Nanobody edits against a DUF559 domain-containing protein

A tryptophan in a loop of the target, a DUF559 domain-containing protein, meets both CDR and framework residues of the starting nanobody. Nearby, a target helix presents aromatic and arginine side chains. All structures and outcomes here come from computation, not experiment.

Target: MTTQVASNLHVPDWWLGSLPEWLVYRELARLGKRDGEHFTYQSPLMGGRIQRGGVIIDFLFYDPPDLAINVQGVYWHYGLGPEVIARDRIARAQLAGQGLTLIFIDEDDLMRNPRHYVEEALQYRDHSQMQE

Starting binder: EVQLVESGGGLVQPGGSLRLSCAASGSIDYILVMAWYRQAPGKGRELVAGIYGSGNTNYADSVKGRFTISRDNAKNTLYLQMNSLRPEDTAVYYCAFLILSSSPGETYDYWGQGTLVTVSS

Co-folded model of the target and the binder:
């Protein structure tokens, strides 16, 4: 099961962000979304960040409209504890008040089936642990 | 079927400047990322700077404020302006393009042959 997926999920030797971020970026490109045209990406490793209403965003979209996608580190409840979950739910609400839908994708889901979860996020569907 | 050729390397005194160029030729489907790497004698290859499709850039901490990456999309050419050069910047500099093929299951790394930059008094 995972051997073929792991082979397809190899990060190029010199990708400029994290592995989960590469998976989203690659699937967007495969789906015809173009960085700078349909969305913008800025890795925290680059020292700059996309922010809206005080919320840090991994991927901000122009098409589809009013969409932001963040990759969520899935280190079980202990790694993300109640404080992190509450913070991220507040962030979602803050962006919703500004007309921006924030969708989270869990790293584990992304590693397992990157195409599916990116396609779902592009349809404003959230399958992450942030859903209630 | 994509070839990258670097130019602009050479010998320069500390504090000096160089501008590296990397020209791509061949059939290019879609460029995802362009970057400069360097390899000093006896060391591993390290990222110097990268630029995404949007124009957003990334720099190694050691070069921030001194180096500027840029591109000319019409010419498929990548540049690195290197200012305030130091002896520790001495290395072979490589450009790299990450390209998505028209068959979307495949990405390819293309690397140039390298251009030597020597910074010494």
């Amino acid at each position: 099961m995972t051997t073929q997926v792991a082979s397809n999920l190899h990060v190029p030797d010199w990708w400029l962000g994290s592995l989960p971020e590469w998976l989203v970026y690659r699937e967007l490109a495969r789906l015809g979304k173009r960085d700078g045209e349909h969305f913008t990406y800025q890795s925290p490793l680059m020292g700059g960040r996309i922010q809206r209403g005080g919320v840090i965003i991994d991927f901000l979209f122009y098409d589809p409209p009013d969409l932001a996608i963040n990759v969520q580190g899935v280190y079980w409840h202990y790694g993300l504890g109640p404080e992190v979950i509450a913070r991220d739910r507040i962030a979602r609400a803050q962006l919703a008040g500004q007309g921006l839908t924030l969708i989270f994708i869990d790293e584990d889901d992304l590693m397992r089936n990157p195409r599916h979860y990116v396609e779902e996020a592009l349809q404003y569907r959230d399958h992450s642990q942030m859903q209630e | 079927e994509v070839q990258l050729v670097e130019s602009g390397g050479g010998l320069v005194q500390p504090g000096g400047s160089l501008r590296l160029s990397c020209a791509a030729s061949g059939s290019i489907d879609y460029i995802l990322v362009m970057a400069w790497y360097r390899q000093a004698p006896g060391k591993g290859r390290e990222l110097v700077a990268g630029i995404y499709g949007s124009g957003n850039t990334n720099y190694a901490d050691s070069v921030k404020g001194r180096f500027t990456i840029s591109r000319d999309n019409a010419k498929n050419t990548l540049y690195l302006q290197m200012n305030s050069l130091r002896p520790e910047d001495t290395a072979v500099y490589y450009c790299a393009f990450l390209i998505l093929s028209s068959s979307p299951g495949e990405t390819y790394d293309y690397w140039g042959q390298g251009t030597l930059v020597t910074v010494s008094s």

Numbering runs sequentially along each chain and follows no antibody scheme. Edits are always in the binder, and each candidate is compared with the parent, the best design so far.

Problem. Val33 in CDR1 rests on target Trp14 and Trp15, while Asn58 in CDR2 grazes target Leu16, Leu45 and Met46. Should we worry that Val33Asp/Asn58Lys wrecks binding?

Solution. Yes, predicted binding is far worse, with no reliable pose. Burying a carboxylate against tryptophans is probably costly, though Lys58 may contribute.

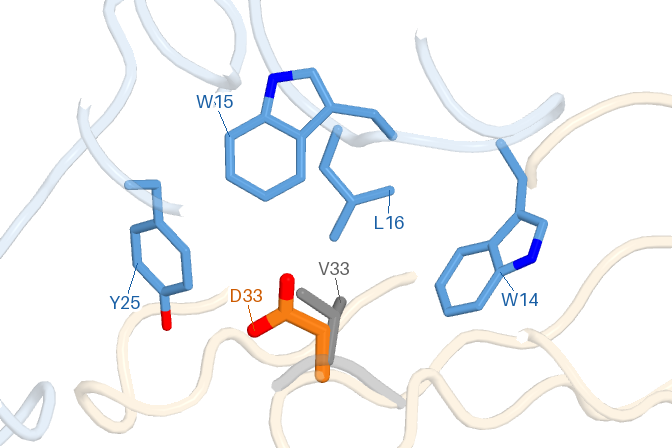
Val33Asp overlaid on the parent's pose, with the old side chain gray, the new one orange, and target Trp14 and Trp15 blue. Here and below, any dashes link polar atoms that lie close in one sampled model; a bond that most other predictions lack is treated as absent in the text.

Problem. In CDR1, Tyr30 touches target Arg34, and Leu32 lies against target Trp22 and Tyr25. Binder Asn58 and Asp109 make only glancing contact. Can you tell whether Tyr30Gln/Leu32Tyr/Asn58Ile/Asp109Phe damages the interface?

Solution. Yes, modelled binding suffers greatly, and the binder cannot be placed with confidence. Tyrosine at 32 may crowd the helix, but no edit is isolated.

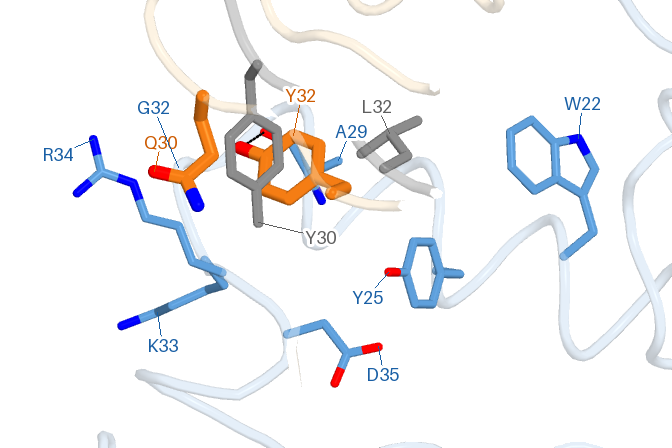
Leu32Tyr and Tyr30Gln near target Trp22, Tyr25 and Arg34.

Problem. Leu98 in CDR3 contacts target Pro12, Trp14 and Trp22, sharing Trp22 with binder Leu32. Would Leu32Ile/Leu98Thr strengthen binding?

Solution. No, it is predicted to weaken, and the pose is uncertain. Earlier branching at 32 or a hydroxyl at 98 may suit this nonpolar patch poorly.

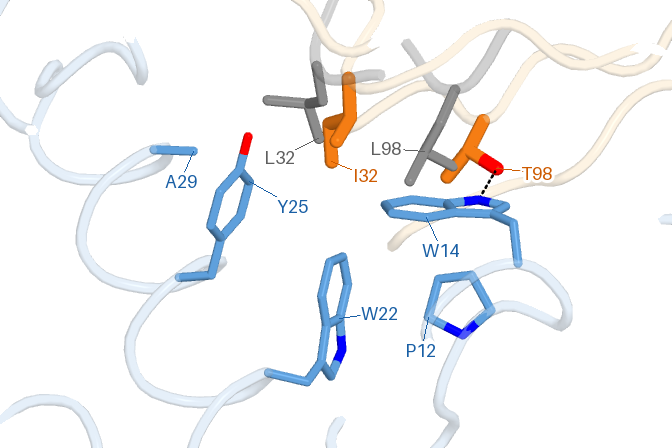
Leu32Ile/Leu98Thr beside target Pro12, Trp22 and Tyr25.

Problem. Does Leu98Val alone, shortening that side chain on target Pro12, Trp14 and Trp22, disrupt association?

Solution. No, predicted association improves, and this candidate becomes the parent. Valine keeps Pro12 and Trp22 but leaves Trp14. Binder Leu32, Val33 and Tyr52 gain packing on target Ala29, Tyr25 and Trp14 respectively, although CDR2 loses hydrogen bonds to the target backbone. The surrounding loops may settle more snugly.

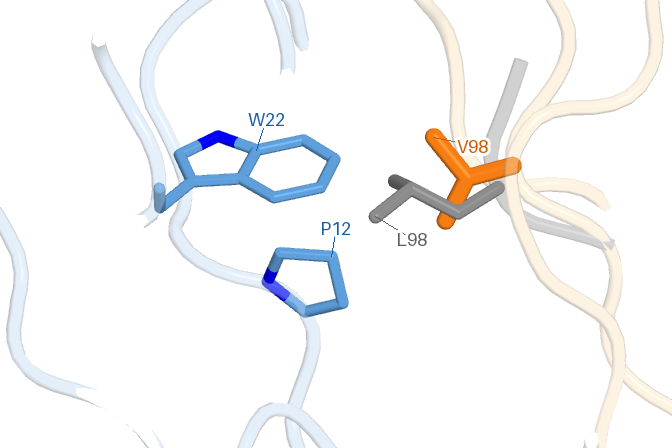
Leu98Val by target Pro12 and Trp22, with the old binder overlaid on the new pose.

Problem. Binder Tyr52 contacts target Trp14, Trp15 and Tyr41, Asn58 meets target Leu16, Thr107 target Arg26, and Tyr108 target Ala6 and Asn8. Is Tyr52Trp/Asn58Phe/Thr107Tyr/Tyr108Leu cause for concern?

Solution. Yes, binding is predicted to worsen sharply, leaving no dependable pose. Several enlarged side chains together may overfill the interface.

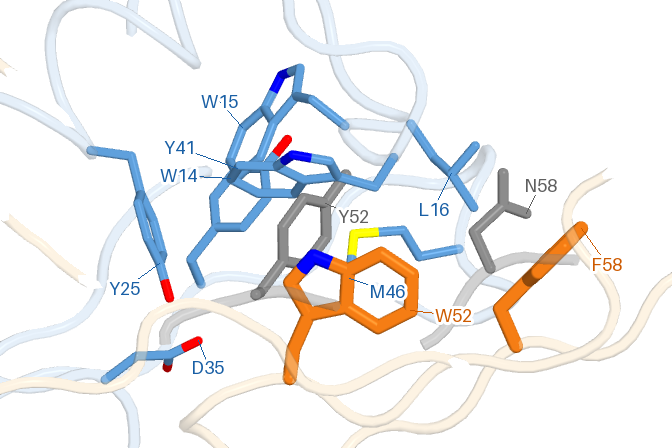
Tyr52Trp and Asn58Phe near target Trp15, Leu16 and Tyr41.

Problem. Binder Val33 touches target Trp14 and Tyr25, and the Gly53 backbone hydrogen-bonds to target Tyr25 and Asp35. In CDR3, Glu106 skims target Asn8 and Arg30, and Tyr108 meets target Ala6 and Asn8. Does Val33Met/Gly53Ile/Glu106Leu/Tyr108Ile damage the interface?

Solution. Yes, computed binding suffers badly, with no trustworthy geometry. Isoleucine may lack room where glycine brings the backbone close.

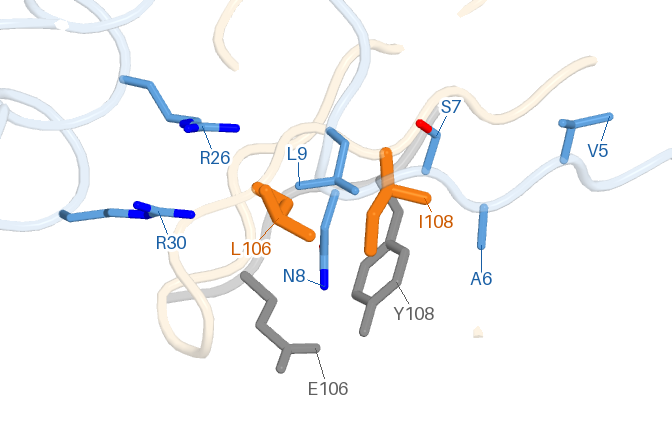
Glu106Leu and Tyr108Ile overlaid on the parent's pose near target Ala6, Asn8 and Arg30.

Problem. Binder Val33 and Tyr52 share target Trp14, Asn58 touches target Leu16, and Thr57 has no lasting contact. If the binder carried Val33Ile/Tyr52Leu/Thr57Ala/Asn58Trp, would it bind more strongly?

Solution. Yes, stronger binding is predicted, and all four edits enter the parent. Ile33 reaches target Pro12, Trp14, Trp15, Trp22 and Tyr25. Leu52 meets target Tyr41 and Met46, Trp58 covers target Leu16 and Met46, and Ala57 brushes Met46. Fuller hydrophobic packing plausibly helps, though no single edit can be credited.

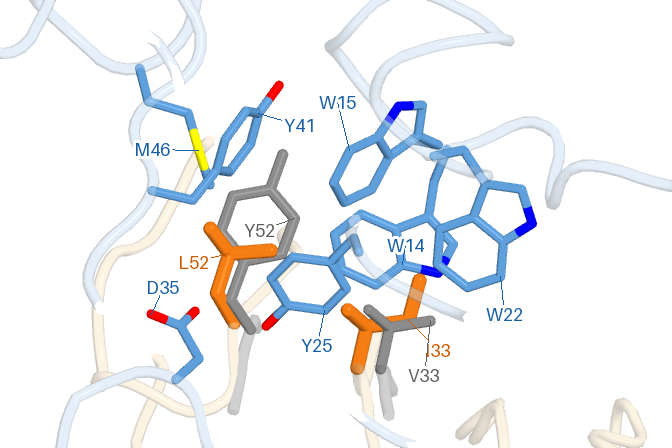
Tyr52Leu and Val33Ile among target Trp14, Trp15, Tyr41 and Met46.

Problem. Binder Ile33, Leu52 and Trp58 supply that packing, and Glu106 now forms a salt bridge with target Arg30. Does Ile33Asp/Leu52Tyr/Trp58Asn/Glu106Tyr disrupt association?

Solution. Yes, modelled association is severely disrupted, and no clear pose emerges. Putting charge among the aromatics while uncovering target Met46 is a likely cause.

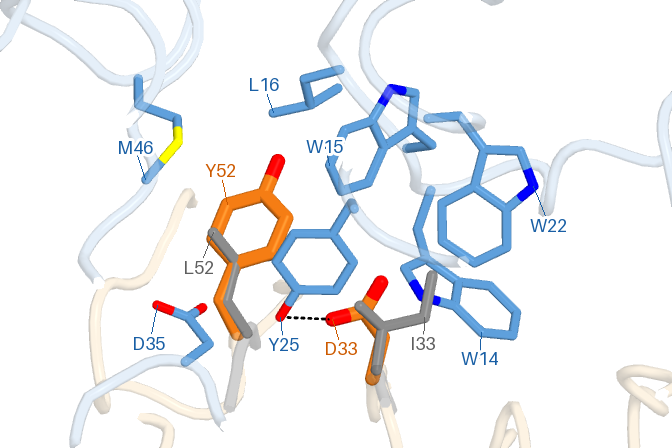
Leu52Tyr and Ile33Asp near target Trp14, Trp15 and Met46.

Problem. Glu106Gln removes the binder charge paired with target Arg30. Should that worry us?

Solution. No, predicted binding stays about the same, and the parent is kept. Gln106 hydrogen-bonds to target Asn8, while binder Asn56 loses its bond to the target Tyr41 backbone. The salt bridge seems dispensable, perhaps because the new bond compensates.

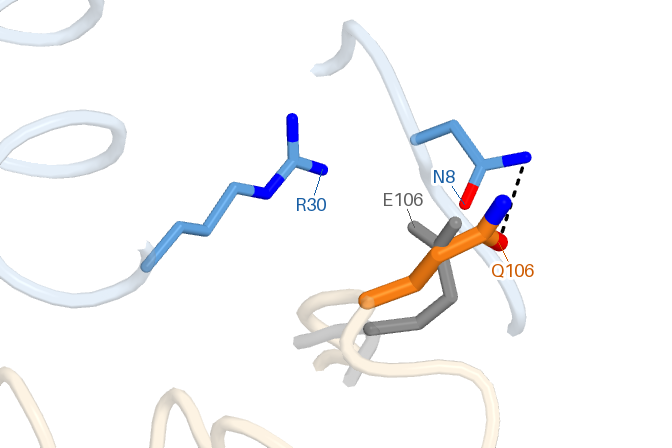
Glu106Gln with target Asn8 and Arg30.

Problem. Binder Gly50 has no regular partner, Leu52 touches target Tyr41 and Met46, Leu100 leans on target Arg30, and Asp109 hydrogen-bonds to target His10. Can you tell whether Gly50Arg/Leu52Phe/Leu100Pro/Asp109Arg harms the interface?

Solution. Yes, predicted binding suffers heavily. Without a credible pose, contacts cannot say why; the arginines may not fit, or proline may distort CDR3.

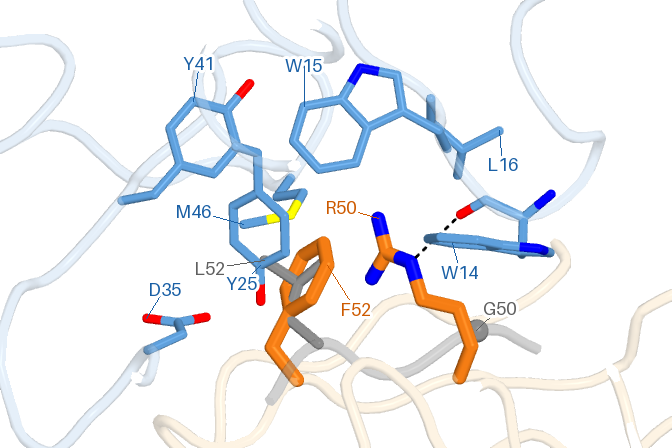
Leu52Phe and Gly50Arg near target Trp14, Leu16 and Tyr41.

Problem. Binder Ile33 sits among the target aromatics, Asn56 bonds to the target Tyr41 backbone, Ala57 grazes target Met46, and Glu106 pairs with target Arg30. Would Ile33Asp/Asn56Tyr/Ala57Thr/Glu106Tyr tighten binding?

Solution. No, it is expected to weaken greatly, and the pose is unresolved. Aspartate at 33 is again a suspect, though always accompanied by other edits.

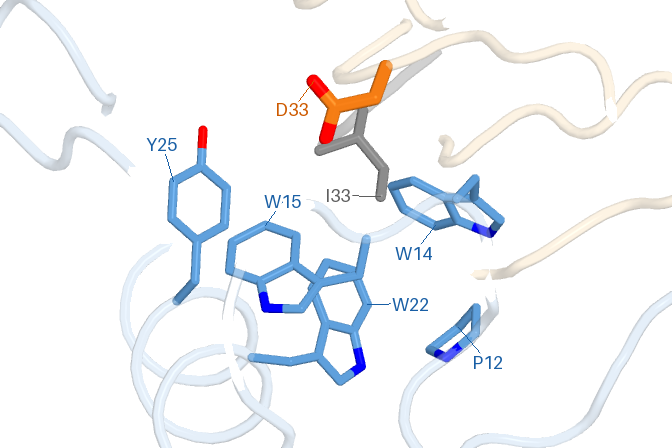
Ile33Asp amid target Trp14, Trp15, Trp22 and Tyr25.

Problem. In CDR3, Val98 rests on target Pro12 and Trp22, while Ser103 makes no consistent contact. Does Val98His/Ser103Gly disrupt association?

Solution. No, computed association improves, and both edits join the parent. His98 keeps the same partners, and Gly103 stays clear. The binder's Ile33 gains a backbone hydrogen bond to target Trp14 but leaves Tyr25, and Asp109 gains packing on target Pro12. Histidine's flat ring may suit the neighbouring rings, or glycine may relax the loop.

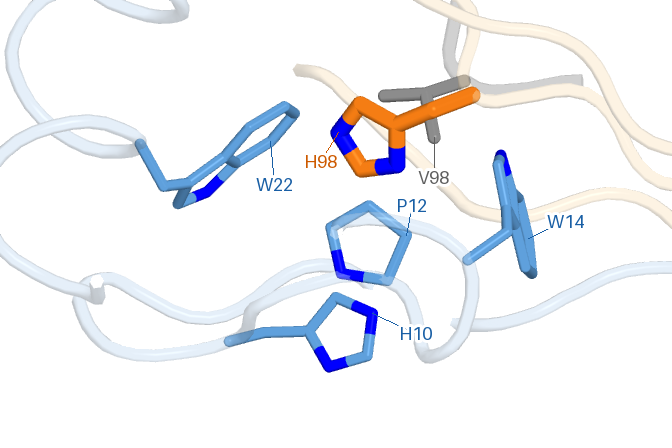
Val98His beside target His10, Pro12, Trp14 and Trp22.

Problem. The backbone of binder Gly53 hydrogen-bonds to target Tyr25. Should we fear that Gly53His spoils binding?

Solution. Yes, binding is predicted to be far worse. His53 bonds to the target Asp35 backbone instead. Binder Ser54 trades its backbone bonds with Asp35 for a side-chain bond, and Ile33 loses its bond to target Trp14. The added bulk probably displaces the CDR2 backbone.

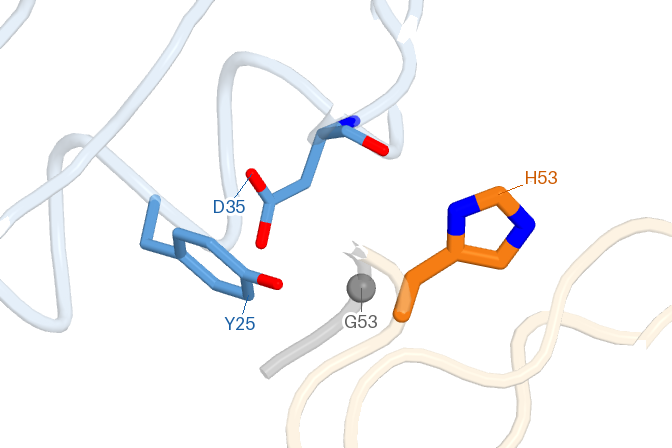
Gly53His with target Tyr25 and Asp35.

Problem. Binder Ile33 contacts target Trp14 and Trp15, Ala57 skims target Gly47, His98 meets target Pro12 and Trp22, and Asp109 engages target His10, Pro12 and Trp14. Does Ile33Arg/Ala57Ile/His98Arg/Asp109Thr damage the interface?

Solution. Yes, modelled binding suffers severely, with no convincing placement. Long, charged arginines are probably hard to bury around the tryptophans.

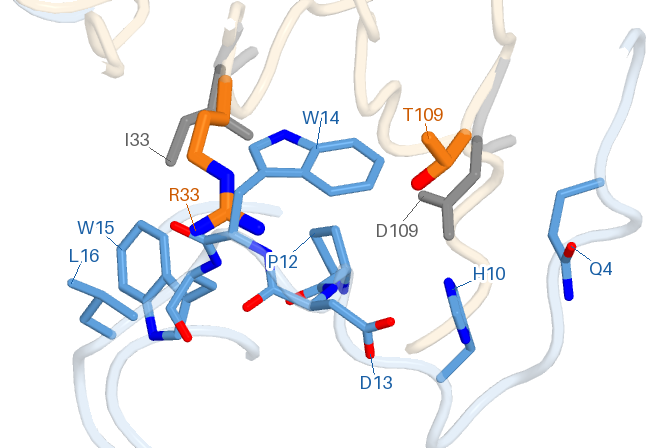
Ile33Arg and Asp109Thr overlaid on the parent's pose near target His10, Trp14 and Trp15.

Problem. Binder Asp29 forms a salt bridge with target Arg34, Gly53 bonds to target Tyr25, Ala57 brushes target Gly47, and Thr107 touches target Arg26. Would Asp29Leu/Gly53Asn/Ala57Thr/Thr107Leu strengthen binding?

Solution. No, much weaker binding is predicted. Leu29 loses the bridge, while Leu107 keeps Arg26. Asn53 bonds to the target Asp35 backbone, and binder Ile33 loses its bond to target Trp14. This echoes Gly53His, suggesting that losing glycine contributes.

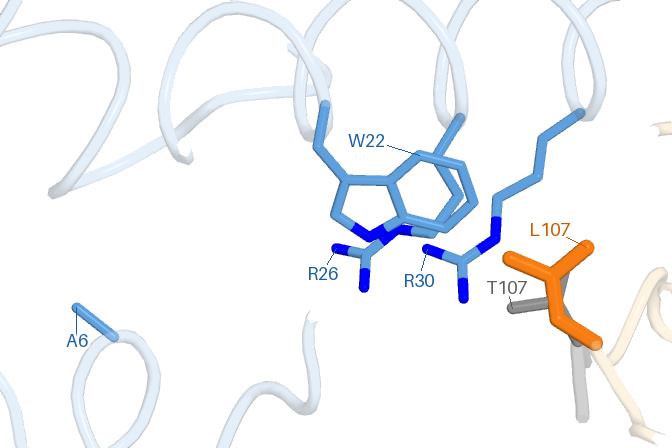
Thr107Leu near target Trp22, Arg26 and Arg30.

Problem. In CDR3, Ala96 touches target Trp14, and Tyr108 now lacks a stable partner. Does Ala96Pro/Tyr108Trp disrupt association?

Solution. No, predicted association is essentially unaffected, so the parent stays. Pro96 retains Trp14, and Trp108 reaches target Gln4, a peripheral contact that apparently adds little.

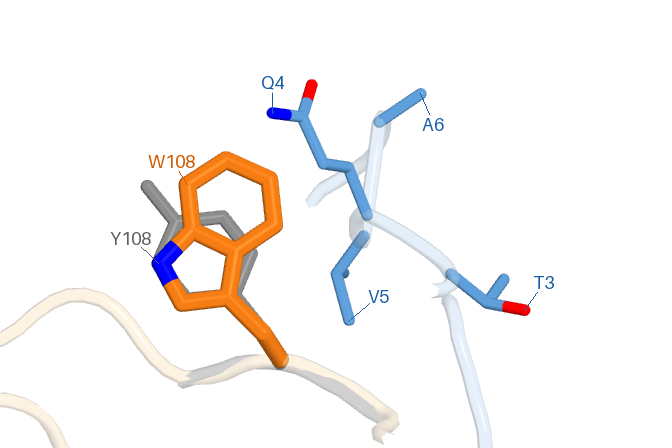
Tyr108Trp beside target Thr3, Gln4, Val5 and Ala6.

Problem. Binder Tyr30 lies against target Ala29 and Arg34, the Gly105 backbone bonds to target Arg30, Tyr108 is unengaged, and Asp109 bonds to target His10. Is Tyr30Ser/Gly105Trp/Tyr108Val/Asp109Thr a worry?

Solution. Yes, binding is predicted to worsen, and the pose shifts. Trp105 engages target Arg26 and Arg30, but Ser30 only grazes target Arg34, and neither Val108 nor Thr109 holds a contact. Binder Leu32 also leaves target Arg26 and Ala29. The losses probably outweigh the new packing.

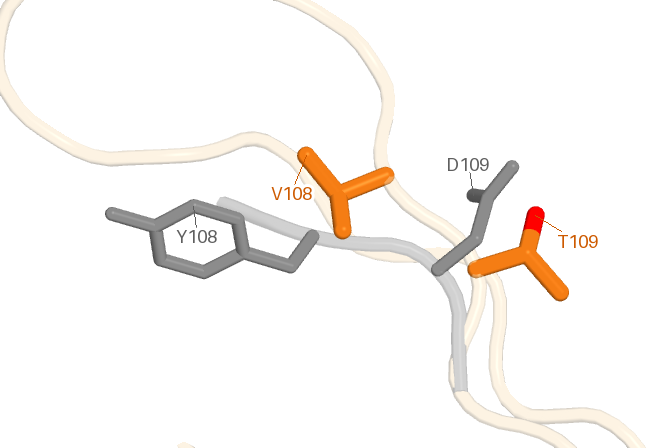
Asp109Thr and Tyr108Val, with the old binder overlaid on the new pose.

The best design carries Val33Ile/Tyr52Leu/Thr57Ala/Asn58Trp/Leu98His/Ser103Gly. Its interface is confidently modelled, and its predicted binding is far better than the start's.

Final binder: EVQLVESGGGLVQPGGSLRLSCAASGSIDYILIMAWYRQAPGKGRELVAGILGSGNAWYADSVKGRFTISRDNAKNTLYLQMNSLRPEDTAVYYCAFHILSSGPGETYDYWGQGTLVTVSS

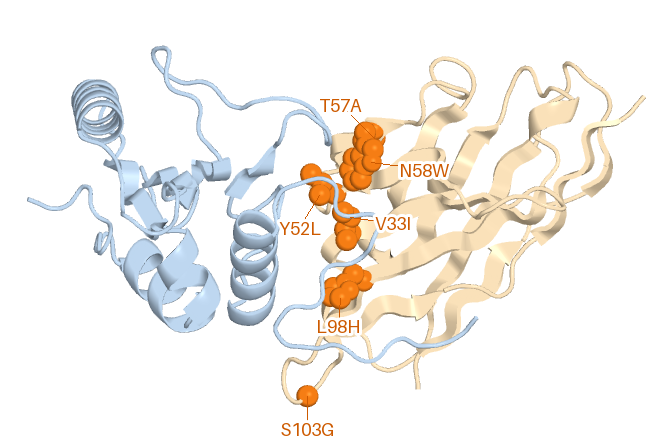
The final complex, with the target pale blue, the binder pale orange, and side chains changed from the start as orange spheres.

The predictions favor a binder that surrounds target Trp14 with Ile33, Ala35, Tyr37, Ala96 and Trp111, and lays Leu32 along the helix. They favor hydrophobic Leu52 and Trp58 over target Met46, and histidine at 98 against target Pro12 and Trp22, although these arrive in grouped edits. Glycine at 53 appears to let binder Ser54 make backbone bonds with target Asp35. At the rim, binder Tyr30 and Asp109 seem worth keeping, while positions 106 and 108 tolerate conservative change. The predictions argue against added bulk at 53 and, less directly, against charged side chains at 33.